# Side-chain swaps in a minibinder for cysteine dioxygenase

The target, a fungal cysteine dioxygenase: MLHLEDSIIPKAPSRFDELVTALKDALGSSGLACDDVNLELLTDLMKSYDSNEKEWDTFALADPSMAYTRNLVDEGNGKSNLLVLVWTPGKGSPIHSHSNAHCLMKILKGSLTETRYDFPRNTNRDNRPTTSDGGDESMEVALESVYTENDVAYMSDDQGVHKMWNNSNDFAISLHLYTPPNIDN

The starting binder: GYKYMLLNIMVEDGIVFFYYFDYEKDHPMIREIPLENFKEEMAKIRDDLEIRSEELRKRLQALL

Structure prediction before any mutation:
């Protein structure tokens, strides 16, 4: 009589692995069958995970010669990209917006700063430009936010343009969910 | 490469609000351009302007 219970037992999924599965399941249930992405559910799932470096460190590949690295965790059955980004101290993303996509960001380690710029229009008599009539004006920072470990932030086109950057002396690590998939590889 | 990247375009009261990123200044910029001057101003920079959004490309084309 053979006891198959003594065969190789698969490693139990980590809390991080469970998060990946839960995010995939939530996107599958809301993707093609729903006009609205269930952002509240996705956000709650991201918030429920307490970052444990041992569970995701294999994805966190640093490269100090780059502003940040992008490390694929999961493709969400073609409905999303889940990435771990590793941010070099003092460096960050270029200014960008999230064109017709949802991006949820969770800080796994360290901190990140978001610098956001709105699109001002100088149509008010009270909001005179710096009185330059011959040129371009710098856009002003509308909001600056600091995110720390386990914080979750939602990023979309309706928030203007921003950059994310690591305003600290240590590497920062974040988890990003893009839905639909971000084709910039 | 490119000197500028288009961030947004808005038109109000005959003025084009042209929002762009300046790669040399490493900073987002705004320029107000009278609509009647817009084609001439865009011609000066067309080879230097990066457009990453198809929506913005369509908006720009509609004004030219």
């Amino acid at each position: 009589m053979l006891h198959l219970e003594d065969s190789i037992i698969p490693k139990a999924p980590s809390r991080f692995d469970e998060l990946v599965t839960a995010l995939k399941d939530a996107l599958g249930s809301s993707g093609l069958a729903c006009d609205d992405v269930n952002l509240e559910l996705l956000t709650d799932l991201m918030k429920s995970y307490d970052s444990n470096e041992k569970e995701w460190d294999t994805f966190a590949l640093a490269d100090p010669s780059m502003a940040y690295t992008r490390n694929l965790v999961d493709e969400g059955n073609g409905k999303s990209n889940l990435l771990v980004l590793v941010w070099t101290p003092g460096k960050g993303s270029p200014i960008h917006s999230h064109s017709n996509a949802h991006c949820l960001m969770k800080i796994l380690k360290g901190s990140l700063t978001e610098t956001r710029y709105d699109f001002p229009r100088n149509t008010n008599r009270d909001n005179r430009p710096t009185t330059s009539d011959g040129g371009d004006e710098s856009m002003e920072v509308a909001l600056e936010s600091v995110y720390t470990e386990n914080d979750v932030a939602y990023m979309s086109d309706d928030q203007g343009v921003h950059k994310m950057w690591n305003n600290s002396n240590d590497f920062a690590i974040s988890l990003h969910l893009y839905t639909p998939p971000n084709i910039d590889n | 490469g490119y000197k500028y990247m288009l961030l947004n375009i808005m038109v109000e009261d005959g003025i084009v609000f042209f929002y762009y990123f300046d790669y040399e200044k490493d900073h987002p910029m705004i320029r107000e351009i009278p609509l009647e001057n817009f084609k001439e101003e865009m011609a000066k920079i067309r080879d230097d302007l990066e457009i990453r959004s198809e929506e913005l490309r369509k908006r720009l084309q509609a004004l030219l």

The site consists mostly of target loops. The binder's third strand pairs with the backbone of target Glu137 and Met139, while its first two strands cover target Ile95, Phe119, Pro120 and Val161. Below, residues numbered up to 64 are the binder's, and higher numbers are the target's.

All structures and binding changes here are computed, not measured. Each round alters the baseline, the best design so far.

## Round 1: Ile30Leu

Q: Is the Ile30Leu variant predicted to bind more weakly or more strongly than the baseline?

A: Probably neither, so the baseline stays. In the third strand, Ile30 packs against target Pro120, Glu137 and Met139. Leucine loses that packing but keeps the backbone hydrogen bond to Glu137, and binder Glu32 gains contact with target Arg128, perhaps compensating.

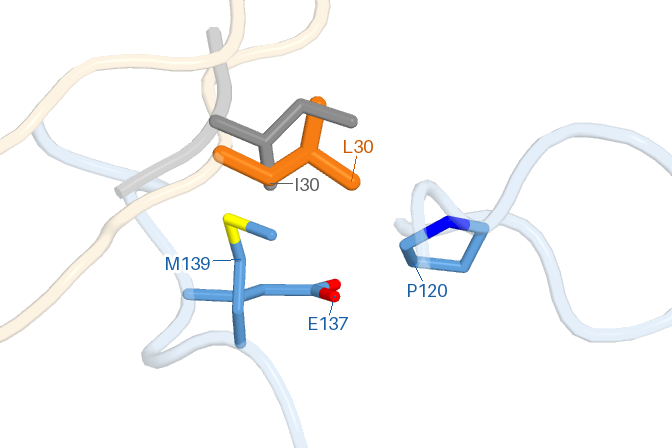
Ile30Leu near target Pro120, Glu137 and Met139, with the old side chain gray, the new one orange and target residues blue. In every panel, a dashed line is a polar contact in that particular model; the discussion ignores those that don't recur across predictions.

## Round 2: Tyr19Arg, Pro28Tyr and Glu32Ile

Q: Where should this variant rank in predicted binding?

A: Below the baseline, with no reliable placement on the target. Second-strand Tyr19 normally lies against target Phe119, Pro120 and Met139, and third-strand Pro28 against Tyr117 and Met139; Glu32 only grazes Asn122. Charge or extra bulk on this greasy patch could be costly, but the swaps cannot be judged separately.

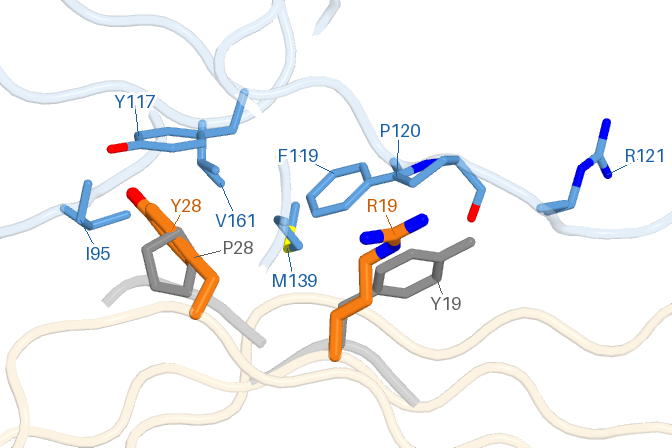
Pro28Tyr and Tyr19Arg, laid onto the earlier pose near target Tyr117, Phe119, Pro120 and Met139.

## Round 3: Met29Lys

Q: Up, down or flat: what is predicted for binding after Met29Lys?

A: Down, and the pose becomes uncertain. Third-strand Met29 rests along target Asp136, Glu137 and Ser138. Lysine might seem suited to these acidic neighbors, but the result suggests that methionine's uncharged packing is worth more.

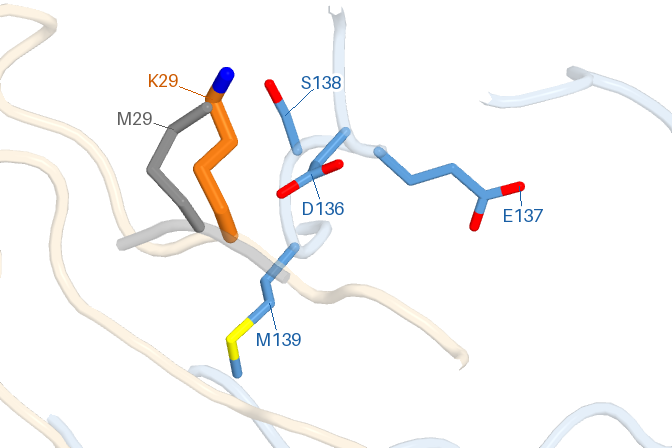
Met29Lys beside target Asp136, Glu137, Ser138 and Met139.

## Round 4: Asn8Asp, Pro28Leu and Ile30Val

Q: What is the expected effect of these swaps on binding?

A: Likely impaired, with no dependable pose. In the baseline, first-strand Asn8 touches target Phe119, while Pro28 and Ile30 both lean on Met139. Aspartate brings charge toward an aromatic ring, and the other swaps reshape the paired strand. Any of them could be responsible.

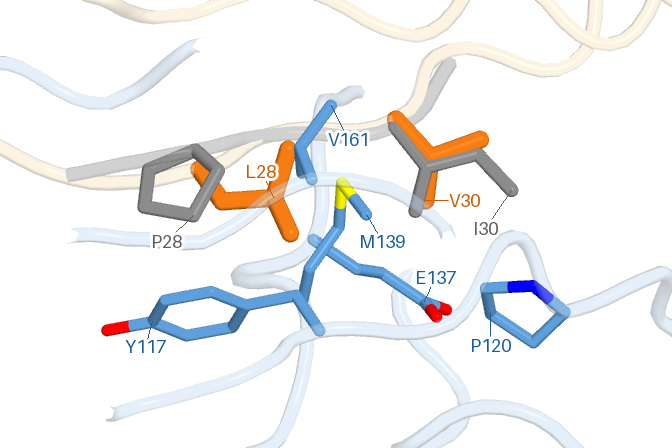
Pro28Leu and Ile30Val, laid onto the earlier pose near target Tyr117, Pro120, Glu137 and Met139.

## Round 5: Met10Thr, Pro28Trp and Glu32Gln

Q: Would this variant be expected to bind more weakly or more strongly?

A: Far more weakly, most likely, and it finds no convincing pose. Threonine shortens first-strand Met10, which reaches target Phe119 and Arg121, while glutamine neutralizes the barely engaged Glu32. Tryptophan may crowd Pro28's seat against target Tyr117 and Met139, though that effect is not isolated.

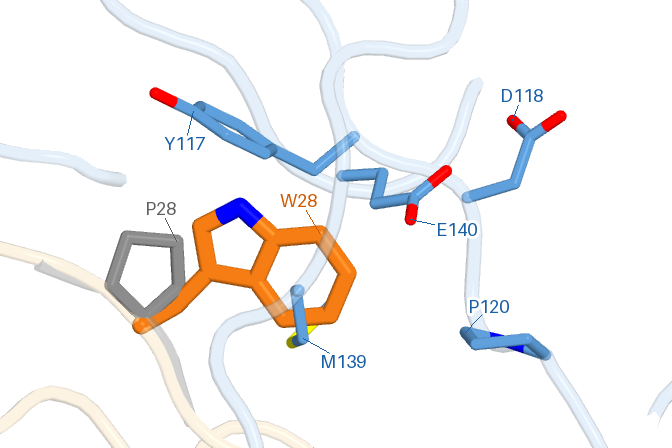
Pro28Trp, laid onto the earlier pose near target Tyr117, Pro120 and Met139.

## Round 6: Glu12Gln, Pro28Ser and Ile30Leu

Q: How should this variant's predicted binding rank against the baseline?

A: Far below it, without a trustworthy pose. Leu30 is tolerated alone, and first-strand Glu12 only brushes target Arg121, so suspicion falls on Ser28. Every variant so far that replaces Pro28 fares badly, whether the newcomer is large or small. Proline's rigid, nonpolar ring may matter, although other swaps always accompany its loss.

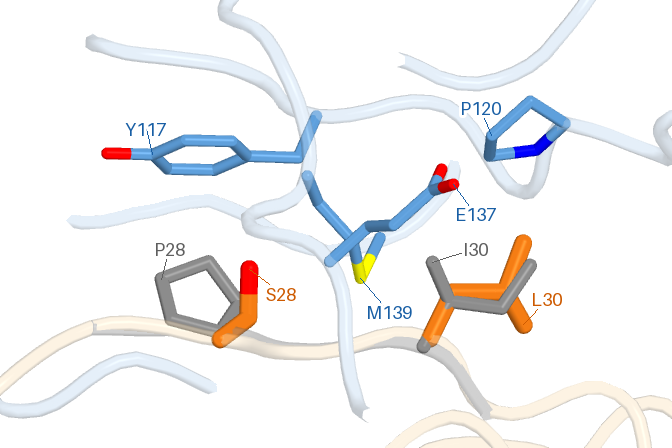
Ile30Leu and Pro28Ser, laid onto the earlier pose near target Tyr117, Pro120, Glu137 and Met139.

## Round 7: Phe21Met, Met29His and Arg31Glu

Q: Does predicted binding go up, go down or stay flat?

A: Sharply down, and the binder's placement is unresolved. In the baseline, Phe21 touches target Ile95, Met29 lines the acidic loop, and Arg31 forms a salt bridge with Asp136. Glutamate could turn that attraction into repulsion, and histidine may pack less well than Met29.

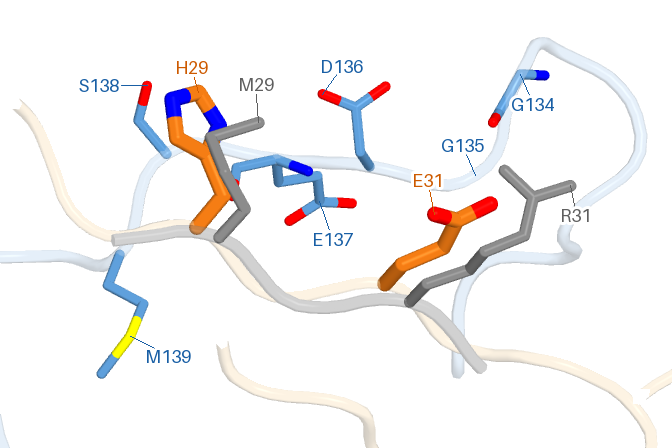
Met29His and Arg31Glu beside target Asp136, Glu137 and Ser138.

## Round 8: Phe21Met

Q: What binding outcome is expected from Phe21Met alone?

A: Likely comparable, so the swap is not kept. Methionine maintains this second-strand contact with target Ile95, which binder Pro28 now also touches. A nonpolar side chain seems sufficient here, pointing to the swaps at 29 and 31 as round 7's likelier problem.

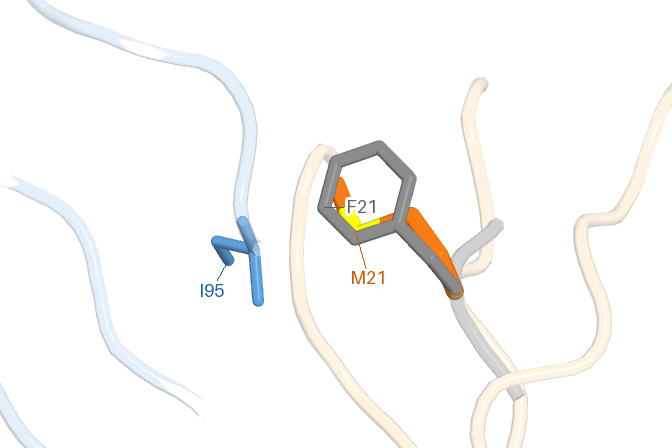
Phe21Met next to target Ile95.

## Round 9: Phe17Tyr, Tyr20Asn and Glu32Pro

Q: Is weaker or stronger binding predicted for this variant?

A: Much weaker, with no well-defined pose. In the second strand, Phe17 normally contacts target Thr123, and Tyr20 hydrogen-bonds to Asp136. The swaps add a hydroxyl to the former and shorten the latter. Proline at 32 also removes a backbone NH and could distort the third strand, but the cause remains open.

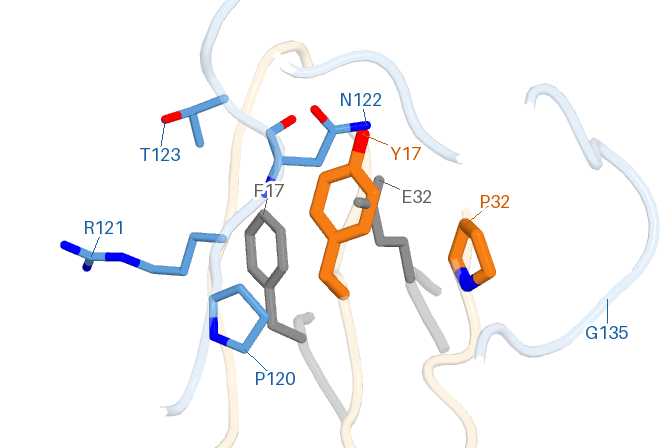
Glu32Pro and Phe17Tyr, laid onto the earlier pose near target Pro120, Arg121, Asn122 and Thr123.

## Round 10: Tyr19Met

Q: Where should Tyr19Met rank in predicted binding?

A: Above the baseline, which it replaces. Methionine keeps tyrosine's packing on target Phe119 and Met139 but gives up its contact and hydrogen bond with Pro120.

The whole binder shifts. Leu7's backbone now hydrogen-bonds to target Ser97, and His27 to the backbone of Met139. Binder Asn8 moves from Phe119 to Ser97, and Met10 leaves Arg121. A flexible, nonpolar side chain may let the sheet settle more favorably than a rigid ring does.

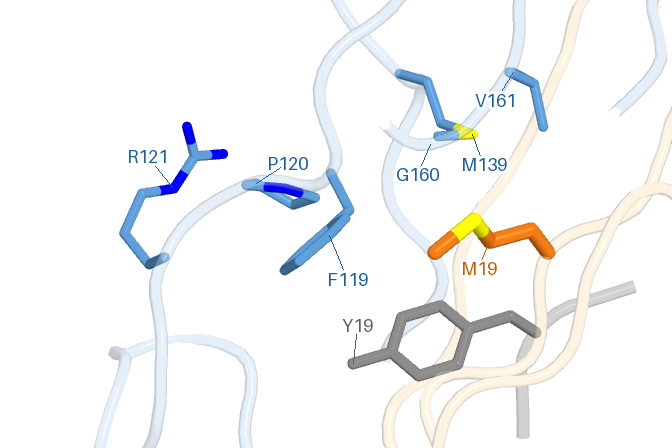
Tyr19Met among target Phe119, Pro120, Met139 and Val161.

## Round 11: Glu54Asp

Q: Up, down or flat: where does predicted binding go after Glu54Asp?

A: Flat, and the swap is dropped. In the binder's second helix, Glu54 makes a backbone hydrogen bond to target Asp184, whereas aspartate barely reaches that residue. This peripheral contact appears to contribute little.

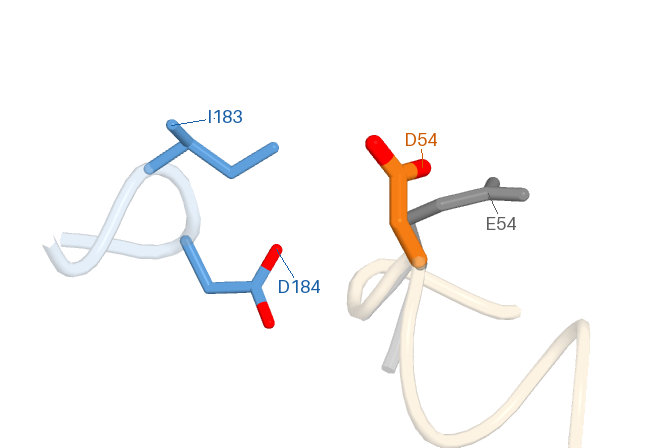
Glu54Asp near target Ile183 and Asp184.

## Round 12: Ile30Val

Q: What is the expected binding outcome of Ile30Val?

A: Likely improved, and Val30 joins the baseline. In the shifted pose, both isoleucine and valine pack against target Phe119, Glu137 and Met139 and pair with Glu137's backbone, so the contacts do not explain the gain. Valine keeps the strand-friendly branching with less bulk and may simply fit better. In round 4, its companion swaps or the older pose may have hidden this benefit.

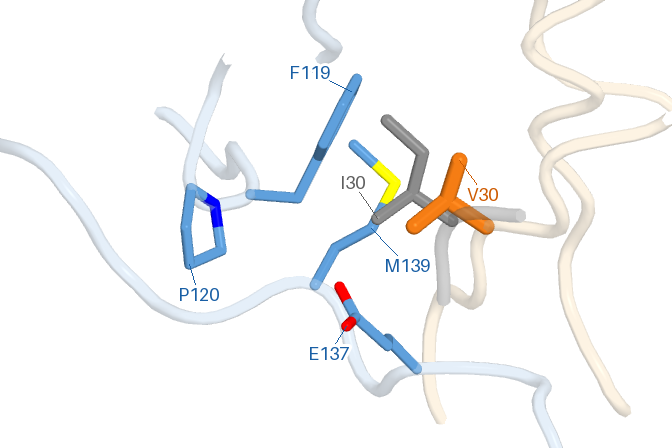
Ile30Val near target Phe119, Glu137 and Met139.

## Round 13: Glu32Arg

Q: Would Glu32Arg be expected to weaken or strengthen binding?

A: Strengthen it, most likely, so Arg32 is carried forward. By now, third-strand Glu32 has a salt bridge with target Arg128 and a backbone hydrogen bond to Thr131. Arginine trades these for a salt bridge with Glu137 and hydrogen bonds to the backbone of Pro120 and Asn122.

Its long side chain, rich in hydrogen-bond donors, plausibly ties the two target stretches together. Binder Met10, Ile15 and Phe17 also gain packing on target Arg121, Arg128 and Thr123, respectively.

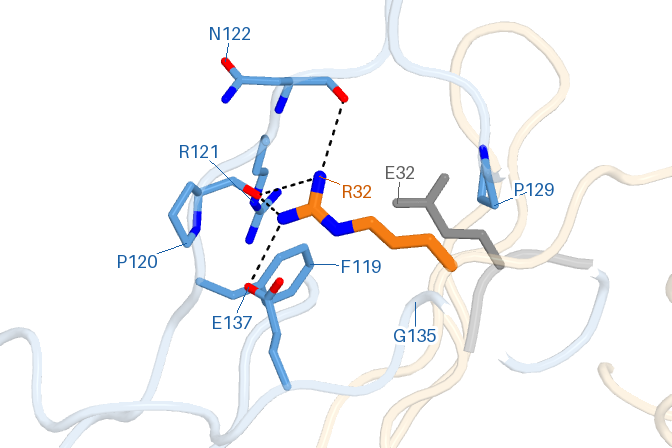
Glu32Arg among target Pro120, Asn122, Pro129 and Glu137.

## Round 14: Val30Ile

Q: How should Val30Ile rank in predicted binding?

A: Below the baseline, so valine stays. Position 30 keeps the same partners, and binder Asn8 gains a hydrogen bond to target Gly160's backbone. However, Met10 loses target Arg121, while Ile15's packing and Glu36's salt bridge with Arg128 disappear. The extra methyl group may nudge the sheet out of place, consistent with round 12.

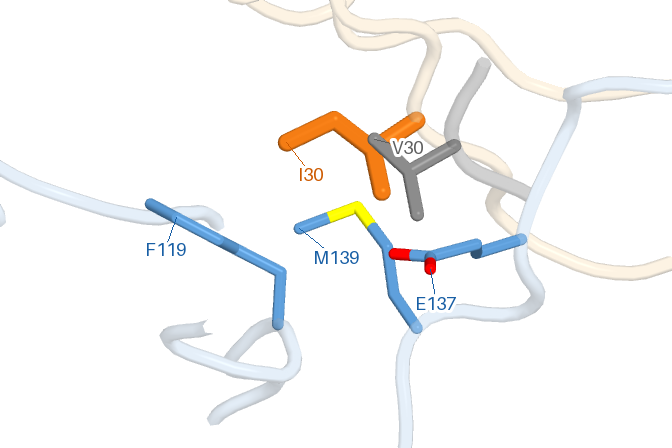
Val30Ile against target Phe119, Glu137 and Met139.

## Round 15: Glu12Asp

Q: Is predicted binding up, down or flat after Glu12Asp?

A: Flat, leaving the baseline unchanged. First-strand Glu12 only skims target Arg121 and Thr123. The shorter aspartate rests on Thr123, and binder Asn8 gains a hydrogen bond to target Gly160's backbone. Either acid seems acceptable at this edge.

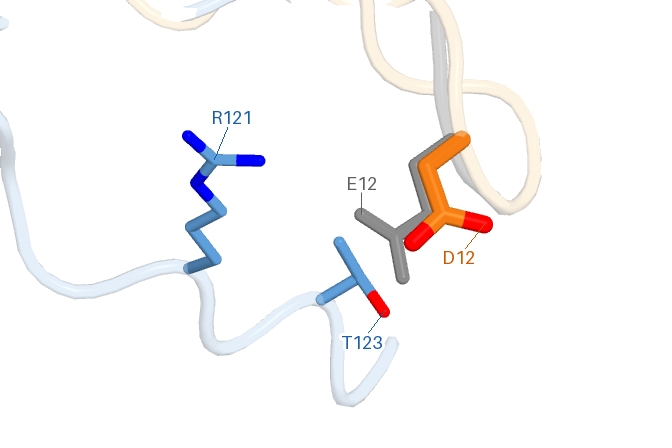
Glu12Asp near target Arg121 and Thr123.

## Round 16: Arg59Ser

Q: What is Arg59Ser expected to do to binding?

A: Likely very little, and it is not adopted. Second-helix Arg59 hardly touches target Ser99 and Asn100, and serine has no lasting contact. Binder Ile15 and Glu36 lose target Arg128, and Arg32 loses its bond to Asn122. Since those losses carry no clear cost here, the Arg128 contacts alone probably do not explain round 14.

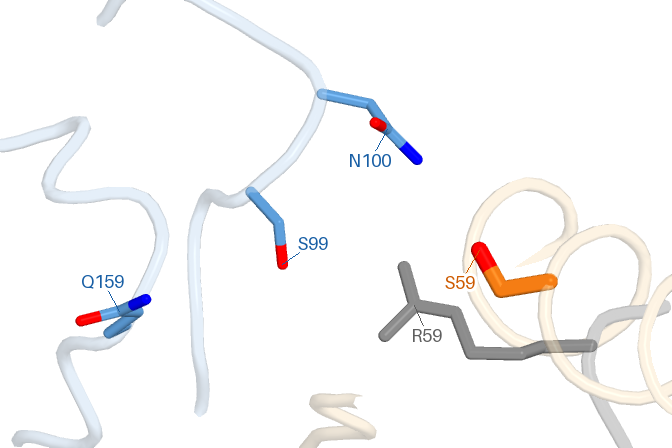
Arg59Ser near target Ser99, Asn100 and Gln159.

## Round 17: Met10Glu, Tyr20Met and Glu55Asp

Q: Is this variant predicted to bind more weakly or more strongly?

A: More strongly, and all three swaps are kept. Position 10 exchanges packing on target Arg121 and Gln159 for a salt bridge with Arg121. Position 20 gives up its hydrogen bond to Asp136 and makes no steady contact. In the second helix, position 55 trades a hydrogen bond to Asn100 for packing on Ser99.

Elsewhere, binder Phe17 gains contact with Arg121, Arg32 loses its bond to Asn122, and Asp22 comes near the like-charged target Asp136. The new salt bridge is an appealing explanation, but no variant tests it alone.

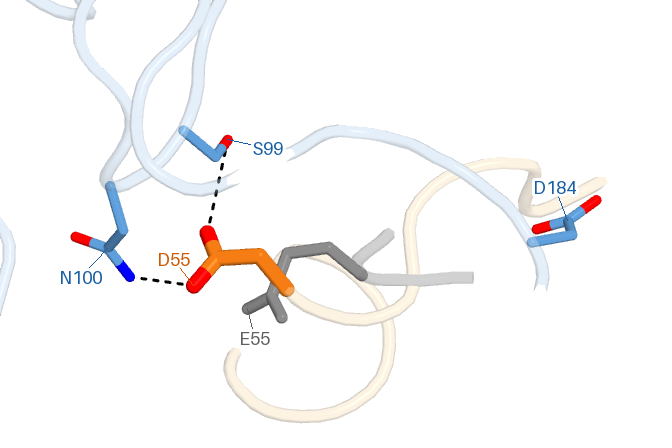
Glu55Asp near target Ser99, Asn100 and Asp184.

## The best design

The round 17 variant is the overall best, with a confidently modelled interface and far better predicted binding than the start. It carries Met10Glu, Tyr19Met, Tyr20Met, Ile30Val, Glu32Arg and Glu55Asp.

Its sequence: GYKYMLLNIEVEDGIVFFMMFDYEKDHPMVRRIPLENFKEEMAKIRDDLEIRSEDLRKRLQALL

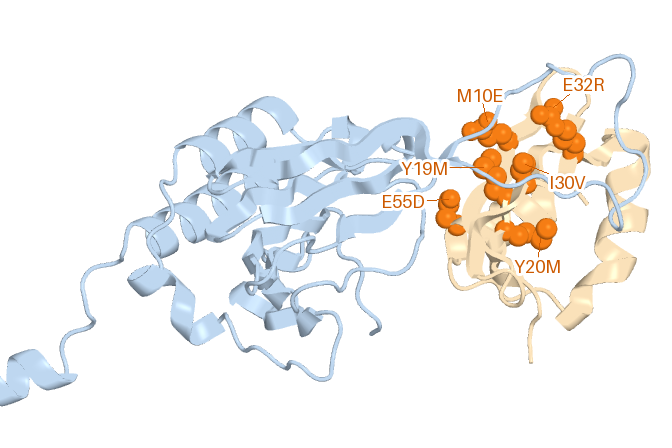
The final complex, with the target pale blue, the binder pale orange and side chains that differ from the start as orange spheres.

## What this target wants

The predictions favor a binder strand paired with target Glu137 and Met139 through Val30 and Pro28, backed by modestly sized nonpolar side chains. Met19 and Val30 suit the patch around target Phe119 and Met139 better than tyrosine and isoleucine do. Binder Leu7 and Phe17 extend the nonpolar cover, and position 21 accepts phenylalanine or methionine against target Ile95.

Around this core, the predictions favor complementary charges: Arg32 for target Glu137 and, on less direct evidence, Arg31 for Asp136 and Glu10 for Arg121. Binder positions 12, 54 and 59 tolerate the single swaps tried.

The clearest things to avoid are lysine in place of Met29 and isoleucine in place of Val30. Replacing Pro28, making position 31 acidic, or putting arginine at 19 or proline at 32 also looks risky, although each appears only alongside other swaps.